Target, urease accessory protein UreD from Streptomyces (possibly a single domain of it): MNTLPTHEPEEPLVEFDPVAGAVTVSGDGLPRVELRRTGGEPDAHTPVGTRAGDRLTLTVDGEPAVLTVAKGRITRRSYRVDAVLGGVRHRLVPDSLTGSRLLRDGRRLGTLQCDGDGRVDADWHEDAKVLPLDVSLGYALAAAFGTGAQPMWVTAMEMGAELLN

Starting binder, a 118-residue nanobody: QVQLVETGGGLVQPGGSLKLSCAASGSISRILSMGWYRQAPGKQRELVATMTGRYPYYSEDSVKGRFTISRDNAKNTVYLQMNSLKPEDTAVYYCNAFIRSDGYYNYWGQGTQVTVSS

Co-folded model of the target and the binder:
């Protein structure tokens, strides 16, 4: 009895160095996305170690993309992350306790889940025309910043409540 | 309170092999990744390999097929199989664990010396 190698489609490869704050997404037919922290002390609020956009670089097949990272306050919208390349904007924003929606130019593509371990689960909207860039960039953002409710949300609410008491 | 205990270092001849092991213990919430970094005398600590979930990531030198990272999640243990060792691999090897609790934190072991000399 012989078993043949499977040739099912492979998921994107997510490579993560939590000490350096570096995320790389690659795979057959996918543009290579690299997101890196470029200095300063890491904080404990995101997997990549910062939400300061000027301390992060993002490239797609070596071409720089503009990364805009909201400051991460108490609202879901404050945890949005935008990446702009070639006039196209991708946005990742929390949309449930565990997941975040990915949009391209305002159109919902799907929901991503990542707990910061580089393992990204994607649930693509059936009517969306998902492109290779959407996959690799969405996975990179989800891995770097995490999805859904953030530890900072819980910590900030707990600290605020204690101070008001 | 997370403690990382490395074993498997030592003195080996060029071309030899070593297998490093690192077990995590204590108040372990969710281990996001475990990995190995090394620091040679006079150099900065550098990545060797990490294991995030079940996905390995290697530095370019490790990707040349000499080193293999693996992980036993039931034992919270990561391994580094090092084959075809060269004098340039001489360094202190540090275990790292990236753990999610009320935030994201890196924990380090004490390090284990690997010496490759003729």
């Amino acid at each position: 009895m012989n078993t043949l190698p499977t040739h099912e489609p492979e998921e994107p490869l997510v490579e993560f160095d939590p000490v350096a704050g570096a995320v790389t997404v690659s795979g057959d037919g996918l543009p290579r996305v690299e997101l890196r922290r470029t200095g300063g002390e890491p904080d404990a609020h995101t997997p990549v170690g910062t939400r300061a956009g000027d301390r992060l670089t993002l490239t797609v097949d070596g071409e720089p993309a503009v990364l805009t990272v909201a400051k991460g306050r108490i609202t879901r919208r404050s945890y949005r992350v935008d990446a702009v390349l070639g006039g196209v904007r991708h946005r990742l924003v929390p949309d449930s306790l565990t997941g975040s929606r990915l949009l391209r130019d305002g159109r919902r593509l799907g929901t991503l889940q990542c707990d910061g371990d580089g393992r990204v689960d994607a649930d693509w909207h059936e009517d969306a025309k998902v492109l290779p860039l959407d996959v690799s960039l969405g996975y990179a953002l989800a891995a770097a910043f995490g999805t859904g409710a953030q530890p900072m949300w819980v910590t900030a609410m707990e600290m605020g409540a204690e101070l008001l008491n | 309170q997370v403690q990382l205990v490395e074993t498997g270092g030592g003195l080996v001849q060029p071309g030899g092999s070593l297998k490093l092991s690192c077990a995590a213990s204590g108040s372990i919430s969710r281990i996001l990744s475990m990995g190995w970094y090394r620091q040679a005398p006079g150099k900065q600590r550098e990545l060797v390999a990490t294991m995030t979930g079940r996905y390995p990531y290697y530095s370019e030198d490790s990707v040349k097929g000499r080193f293999t990272i693996s992980r036993d999640n039931a034992k919270n243990t990561v391994y580094l199989q090092m084959n075809s060792l060269k004098p340039e691999d001489t360094a202190v090897y540090y275990c790292n664990a990236f753990i999610r609790s009320d935030g994201y934190y890196n924990y380090w072991g004490q390090g284990t010396q690997v010496t490759v000399s003729s």

The site comprised the target's L13–D17 strand, the adjoining P18 and V19, and loops around A44–P47 and D115–R119. Numbering runs sequentially along each chain, not by an antibody scheme. All structures and binding outcomes here were computed, not measured.

In the starting model, binder CDR2 lay along the strand, while framework residues Y37, L47 and W108 covered target D17 and V19. Binder CDR3 reached the A44–P47 loop through F98, Y104 and Y105, and binder L32, T52 and R100 met the D115–R119 loop. This nanobody was the first working design, and each step was compared with the working design of the moment.

Step 1, S33D/N106T, was predicted to destabilize the complex severely. Binder S33 in CDR1 had only grazed target P18, and N106 in CDR3 had grazed target P18 and V19. The variant could not be placed reliably. A carboxylate beside a nonpolar patch may have been costly, but neither mutation was tested alone.

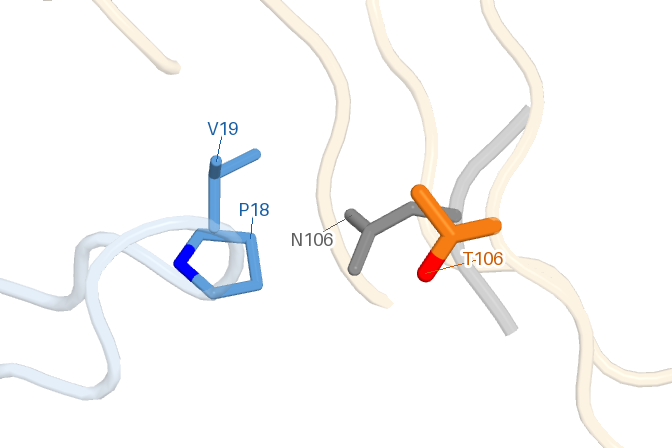
N106T beside target P18 and V19, overlaid on the earlier pose, with the old side chain gray, the new one orange and target residues blue. The close-ups each come from a single predicted structure, whose polar contacts are dashed; only those that persist from model to model count as bonds in the text.

Step 2 introduced G103S, which was predicted to weaken binding greatly. This CDR3 glycine had made marginal contact with target A44, and the serine variant had no dependable pose. So slight a contact did not explain the loss; perhaps the loop needed glycine's small size or backbone freedom.

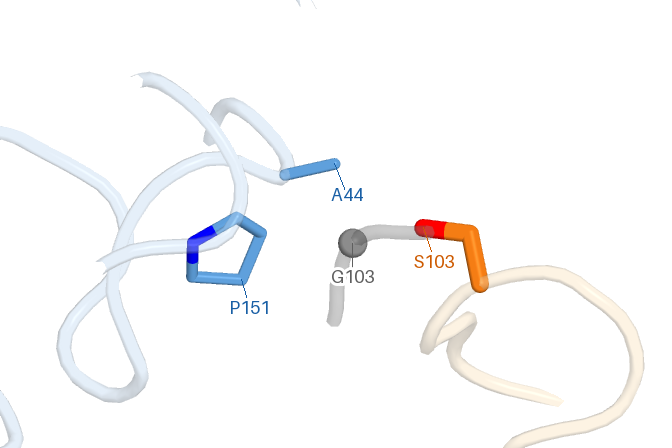
G103S overlaid on the earlier pose, with target A44 and P151.

Y104N, in step 3, brought a large predicted destabilization. Binder Y104 had rested against target A44, H45, T46 and P47, with a backbone-to-backbone hydrogen bond to A44. No convincing pose emerged for the variant. Asparagine could in principle make the same backbone bond, so the missing ring surface was the likelier cause.

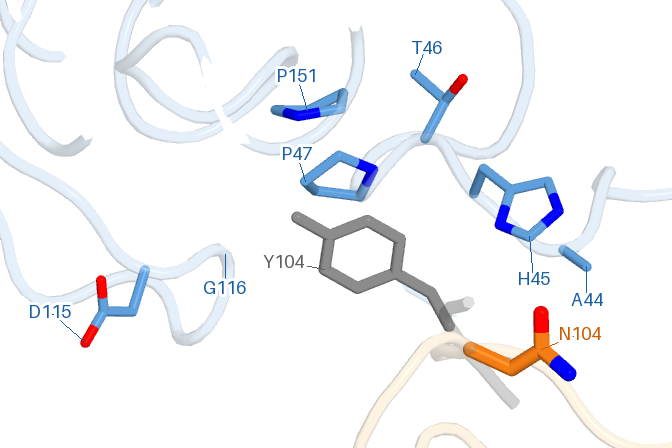
Y104N with target A44–P47, D115, G116 and P151.

With N96G in step 4, binding was predicted to weaken sharply. Binder N96, at the base of CDR3, had only brushed target P18 and V19, and the variant's placement was uncertain. Glycine may have loosened the base of the loop, though the contacts did not establish this.

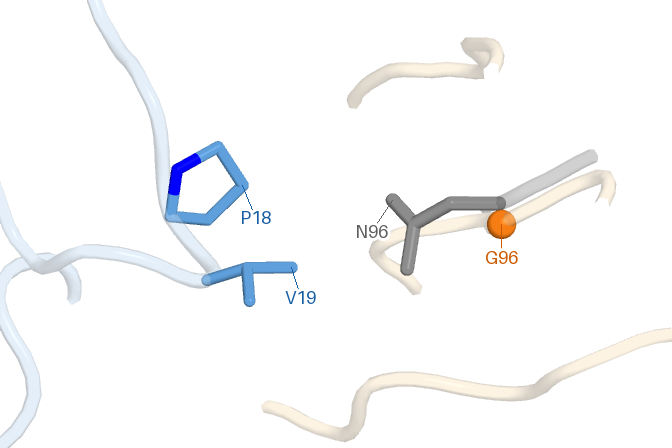
N96G next to target P18 and V19.

Step 5 combined Y55N/F98L and was predicted to destabilize the complex heavily. Binder Y55 in CDR2 had leaned on target L13, while F98 had nestled among target F16, P18 and P47, bridging two parts of the site. No trustworthy pose remained. Both mutations removed aromatic surface from nonpolar contacts, and either could have been responsible.

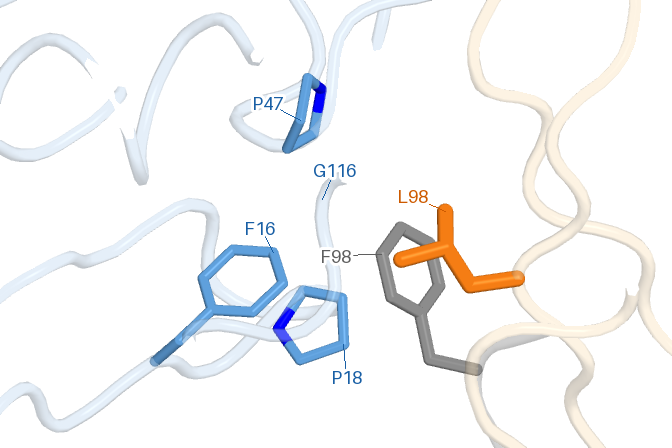
F98L among target F16, P18, P47 and G116.

Step 6, F98R, was predicted to make binding much weaker. The binder gave up the ring that had met target F16, P18 and P47, and no reliable arrangement replaced it. A charged guanidinium group was probably a poor match for these nonpolar neighbors, which offer little compensation for lost hydration.

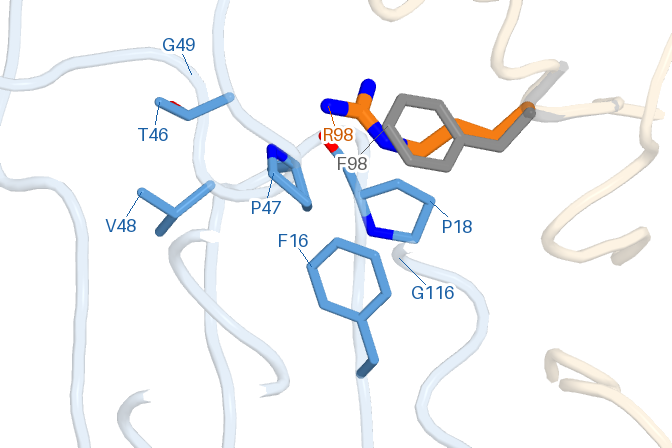
F98R overlaid on the earlier pose, with target F16, P18, T46–G49 and G116.

For G103V/Y104L in step 7, the prediction was a far less stable complex. The original binder pair had fitted against target A44–P47, mostly through the tyrosine, whereas the new pair's contacts could not be assigned. Leucine is hydrophobic but lacks a flat face, and valine restricts the backbone. Either might have spoiled the fit, in line with steps 2 and 3.

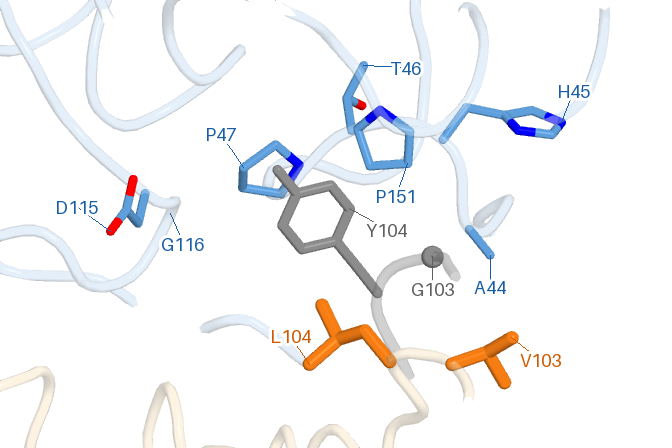
G103V/Y104L overlaid on the earlier pose, with target A44–P47, D115, G116 and P151.

Step 8 tested F98Y, and binding was predicted to weaken drastically. The variant could not be positioned with confidence, although it differed by only a hydroxyl. This suggested that the space among target F16, P18 and P47 had little tolerance for added length or polarity, even on an aromatic ring.

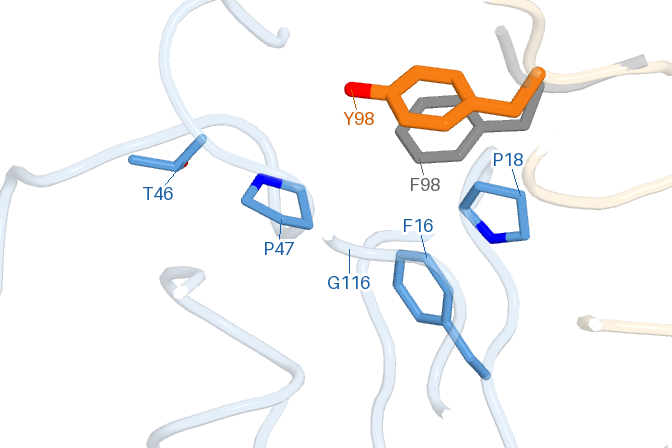
F98Y overlaid on the earlier pose, with target F16, P18, T46, P47 and G116.

In step 9, R30V was predicted to weaken binding, though less than the preceding mutations. Binder R30 in CDR1 had just reached target D115, while valine made no persistent target contact. Losing a positive charge near this acidic loop was a plausible cause, since electrostatic attraction does not require close packing.

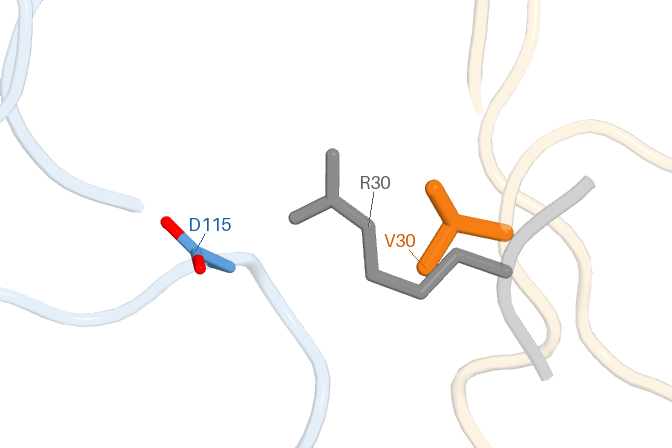
R30V near target D115.

R54N, in step 10, was predicted to destabilize the complex greatly. Binder R54 in CDR2 had sat close to target R119, so a neutral replacement might have been expected to relieve repulsion. Instead, the variant had no well-defined binding pose, a result the contacts did not explain.

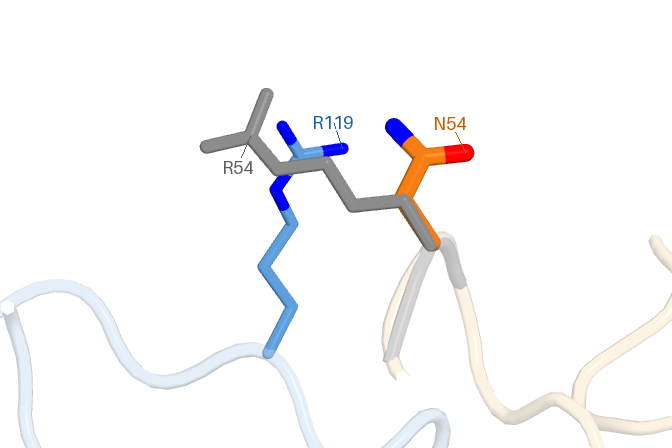
R54N overlaid on the earlier pose, near target R119.

Step 11, G53H, left predicted binding essentially unchanged. Binder G53 had skimmed target D117, and histidine found no lasting partner. The hydrogen bond from binder T50 to the backbone of target F16 also disappeared, with no evident net cost. The starting nanobody remained the working design.

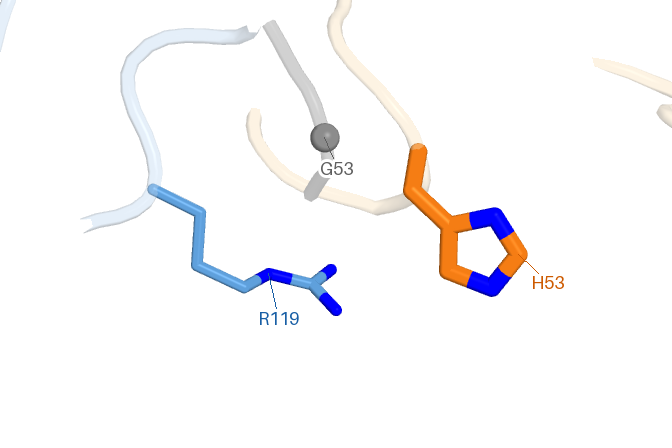
G53H near target R119.

Step 12 made the mutation N96F, which was predicted to destabilize the complex. Phenylalanine turned a glancing contact with target P18 and V19 into proper packing, and binder N106 gained a hydrogen bond to the backbone of target P18. Meanwhile, binder T50 lost its bond to target F16. That loss had been tolerated in step 11, so the contacts gave no clear explanation; strain from the larger side chain was one possibility. The mutation was dropped.

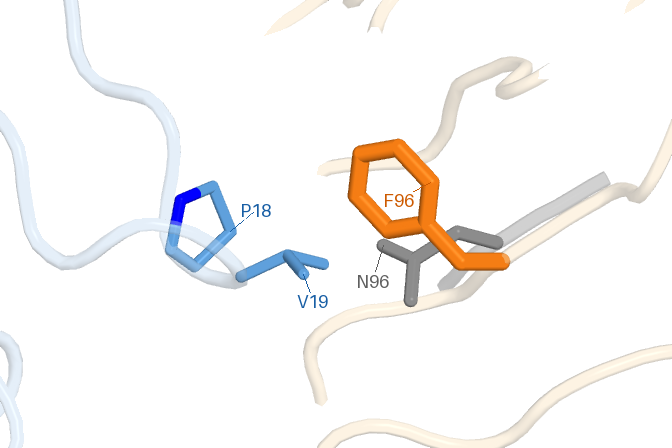
N96F beside target P18 and V19.

In step 13, T52L was predicted to strengthen binding. Binder T52 in CDR2 had rested against target D117, whereas leucine lay against E15 and F16 on the target strand. Its longer, nonpolar side chain probably covered that surface more effectively. The gain came despite the loss of binder Y55's contact with target L13 and of the hydrogen bonds from binder T50 and R100 to the backbones of target F16 and D115, respectively. The T52L variant became the working design.

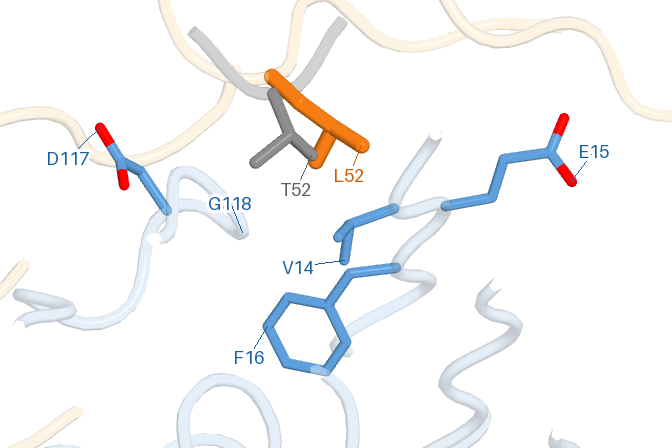
T52L with target V14, E15, F16, D117 and G118.

Step 14 added Y57F/F98H, with a steep predicted weakening of binding. Binder Y57 had lain over target E15 and F16, and F98 against target F16, P18 and P47. The variant yielded no credible pose. Given the earlier results at position 98, the smaller, more polar histidine was the natural suspect, but the effect of removing the Y57 hydroxyl was not isolated. Neither mutation was kept.

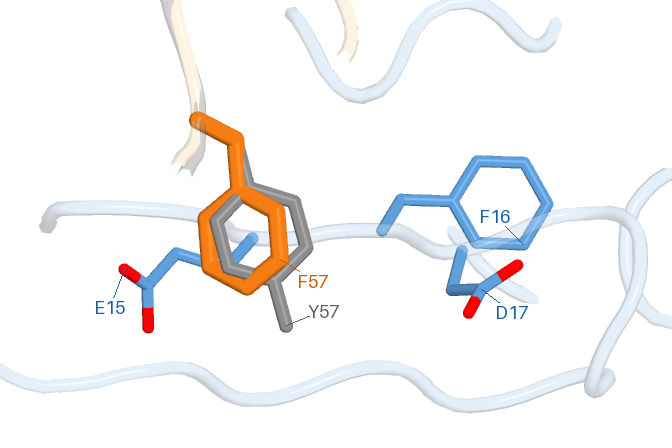
Y57F overlaid on the earlier pose, with target E15, F16 and D17.

Step 15 added R54N/Y104F and was predicted to stabilize the complex. Binder N54 made no sustained target contact, and the like-charge pairing with target R119 was gone. Binder F104 preserved the tyrosine's packing along target A44–P47 and its backbone bond to A44. Elsewhere, binder Y55 returned to target L13 and binder R100 regained its bond to the target D115 backbone, while binder R30 lost a salt bridge it had made with D115 in the working design.

Relief of repulsion could not be the whole explanation, because R54N alone had been strongly unfavorable in step 10. Its effect may have depended on L52 or F104, or Y104F may have supplied the gain. Both mutations were carried into the working design.

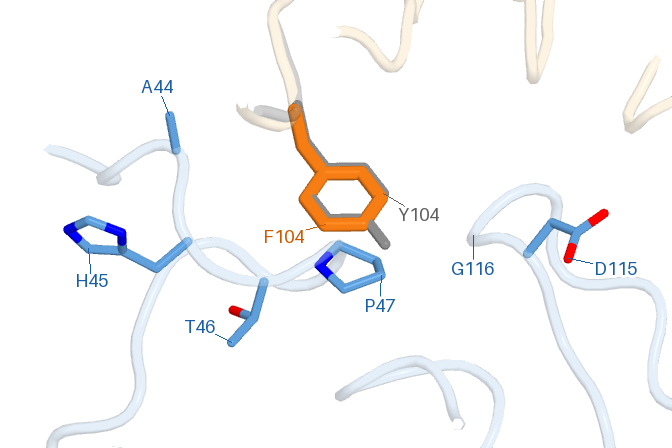
Y104F with target A44–P47, D115 and G116.

With Y55F/N106Y in step 16, the complex was predicted to be strongly destabilized. Binder F55 kept the tyrosine's contacts with target L13 and R119. Binder Y106 pressed against target V19 and P42, where asparagine had only brushed P18 and V19. The salt bridge from binder R30 to target D115 returned, but binder Y57 lost its packing against target F16. The bulkier residue at 106 may have shifted the nanobody on the strand, although a cost from Y55F could not be excluded. The pair was discarded.

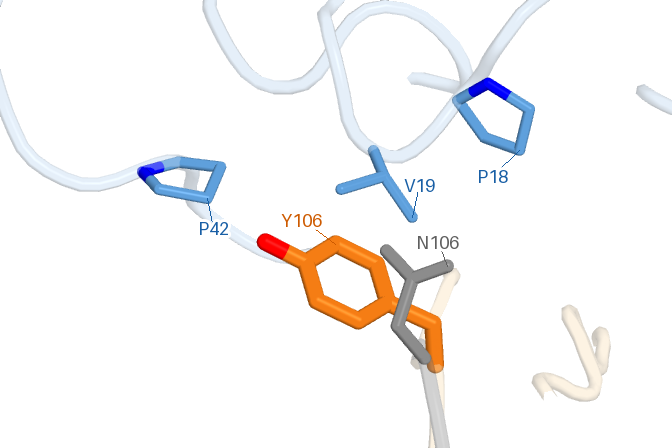
N106Y with target P18, V19 and P42.

The best design overall was T52L/R54N/Y104F, which had a confidently modelled interface and was predicted to bind much more strongly than the starting nanobody.

Its sequence: QVQLVETGGGLVQPGGSLKLSCAASGSISRILSMGWYRQAPGKQRELVATMLGNYPYYSEDSVKGRFTISRDNAKNTVYLQMNSLKPEDTAVYYCNAFIRSDGFYNYWGQGTQVTVSS

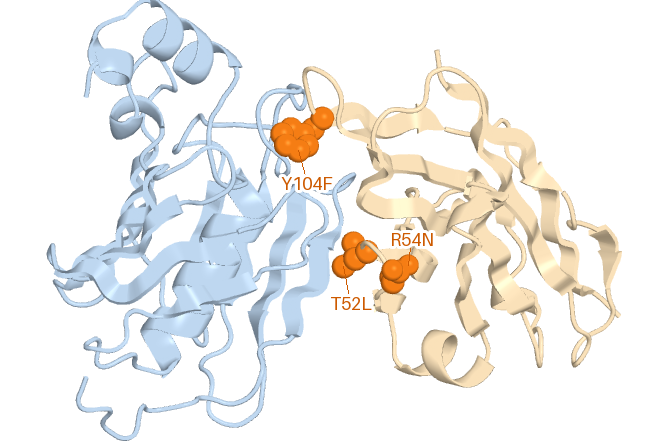
The whole final complex, with the target pale blue, the binder pale orange and the side chains changed by T52L/R54N/Y104F as orange spheres.

For this target, the predictions favored nonpolar and aromatic surfaces fitted closely to the strand and the A44–P47 loop. Binder position 98 called for phenylalanine against target F16, P18 and P47, with even tyrosine disfavored. Position 104 did best with an aromatic ring along target A44–P47 and a backbone hydrogen bond to A44; its hydroxyl appeared dispensable. At position 52, leucine against target E15 and F16 was the only gain traced to a single mutation. Neutral asparagine at 54 was favored only in the company of L52 and F104.

Around these positions, the preferred model retained binder Y55 against target L13 and R119, and binder Y57 against target E15 and F16. Binder L32 and R100 held the target's D115 loop, and framework Y37, L47 and W108 covered target D17 and V19, with Y37 hydrogen-bonded to D17.

The predictions argued against replacing binder G103, N96 or R30 with the residues tried, however marginal their initial contacts looked, and against both pairs that altered N106. They also discouraged extra aromatic bulk near target P18 and V19, where both variants that gained packing were predicted to bind more weakly.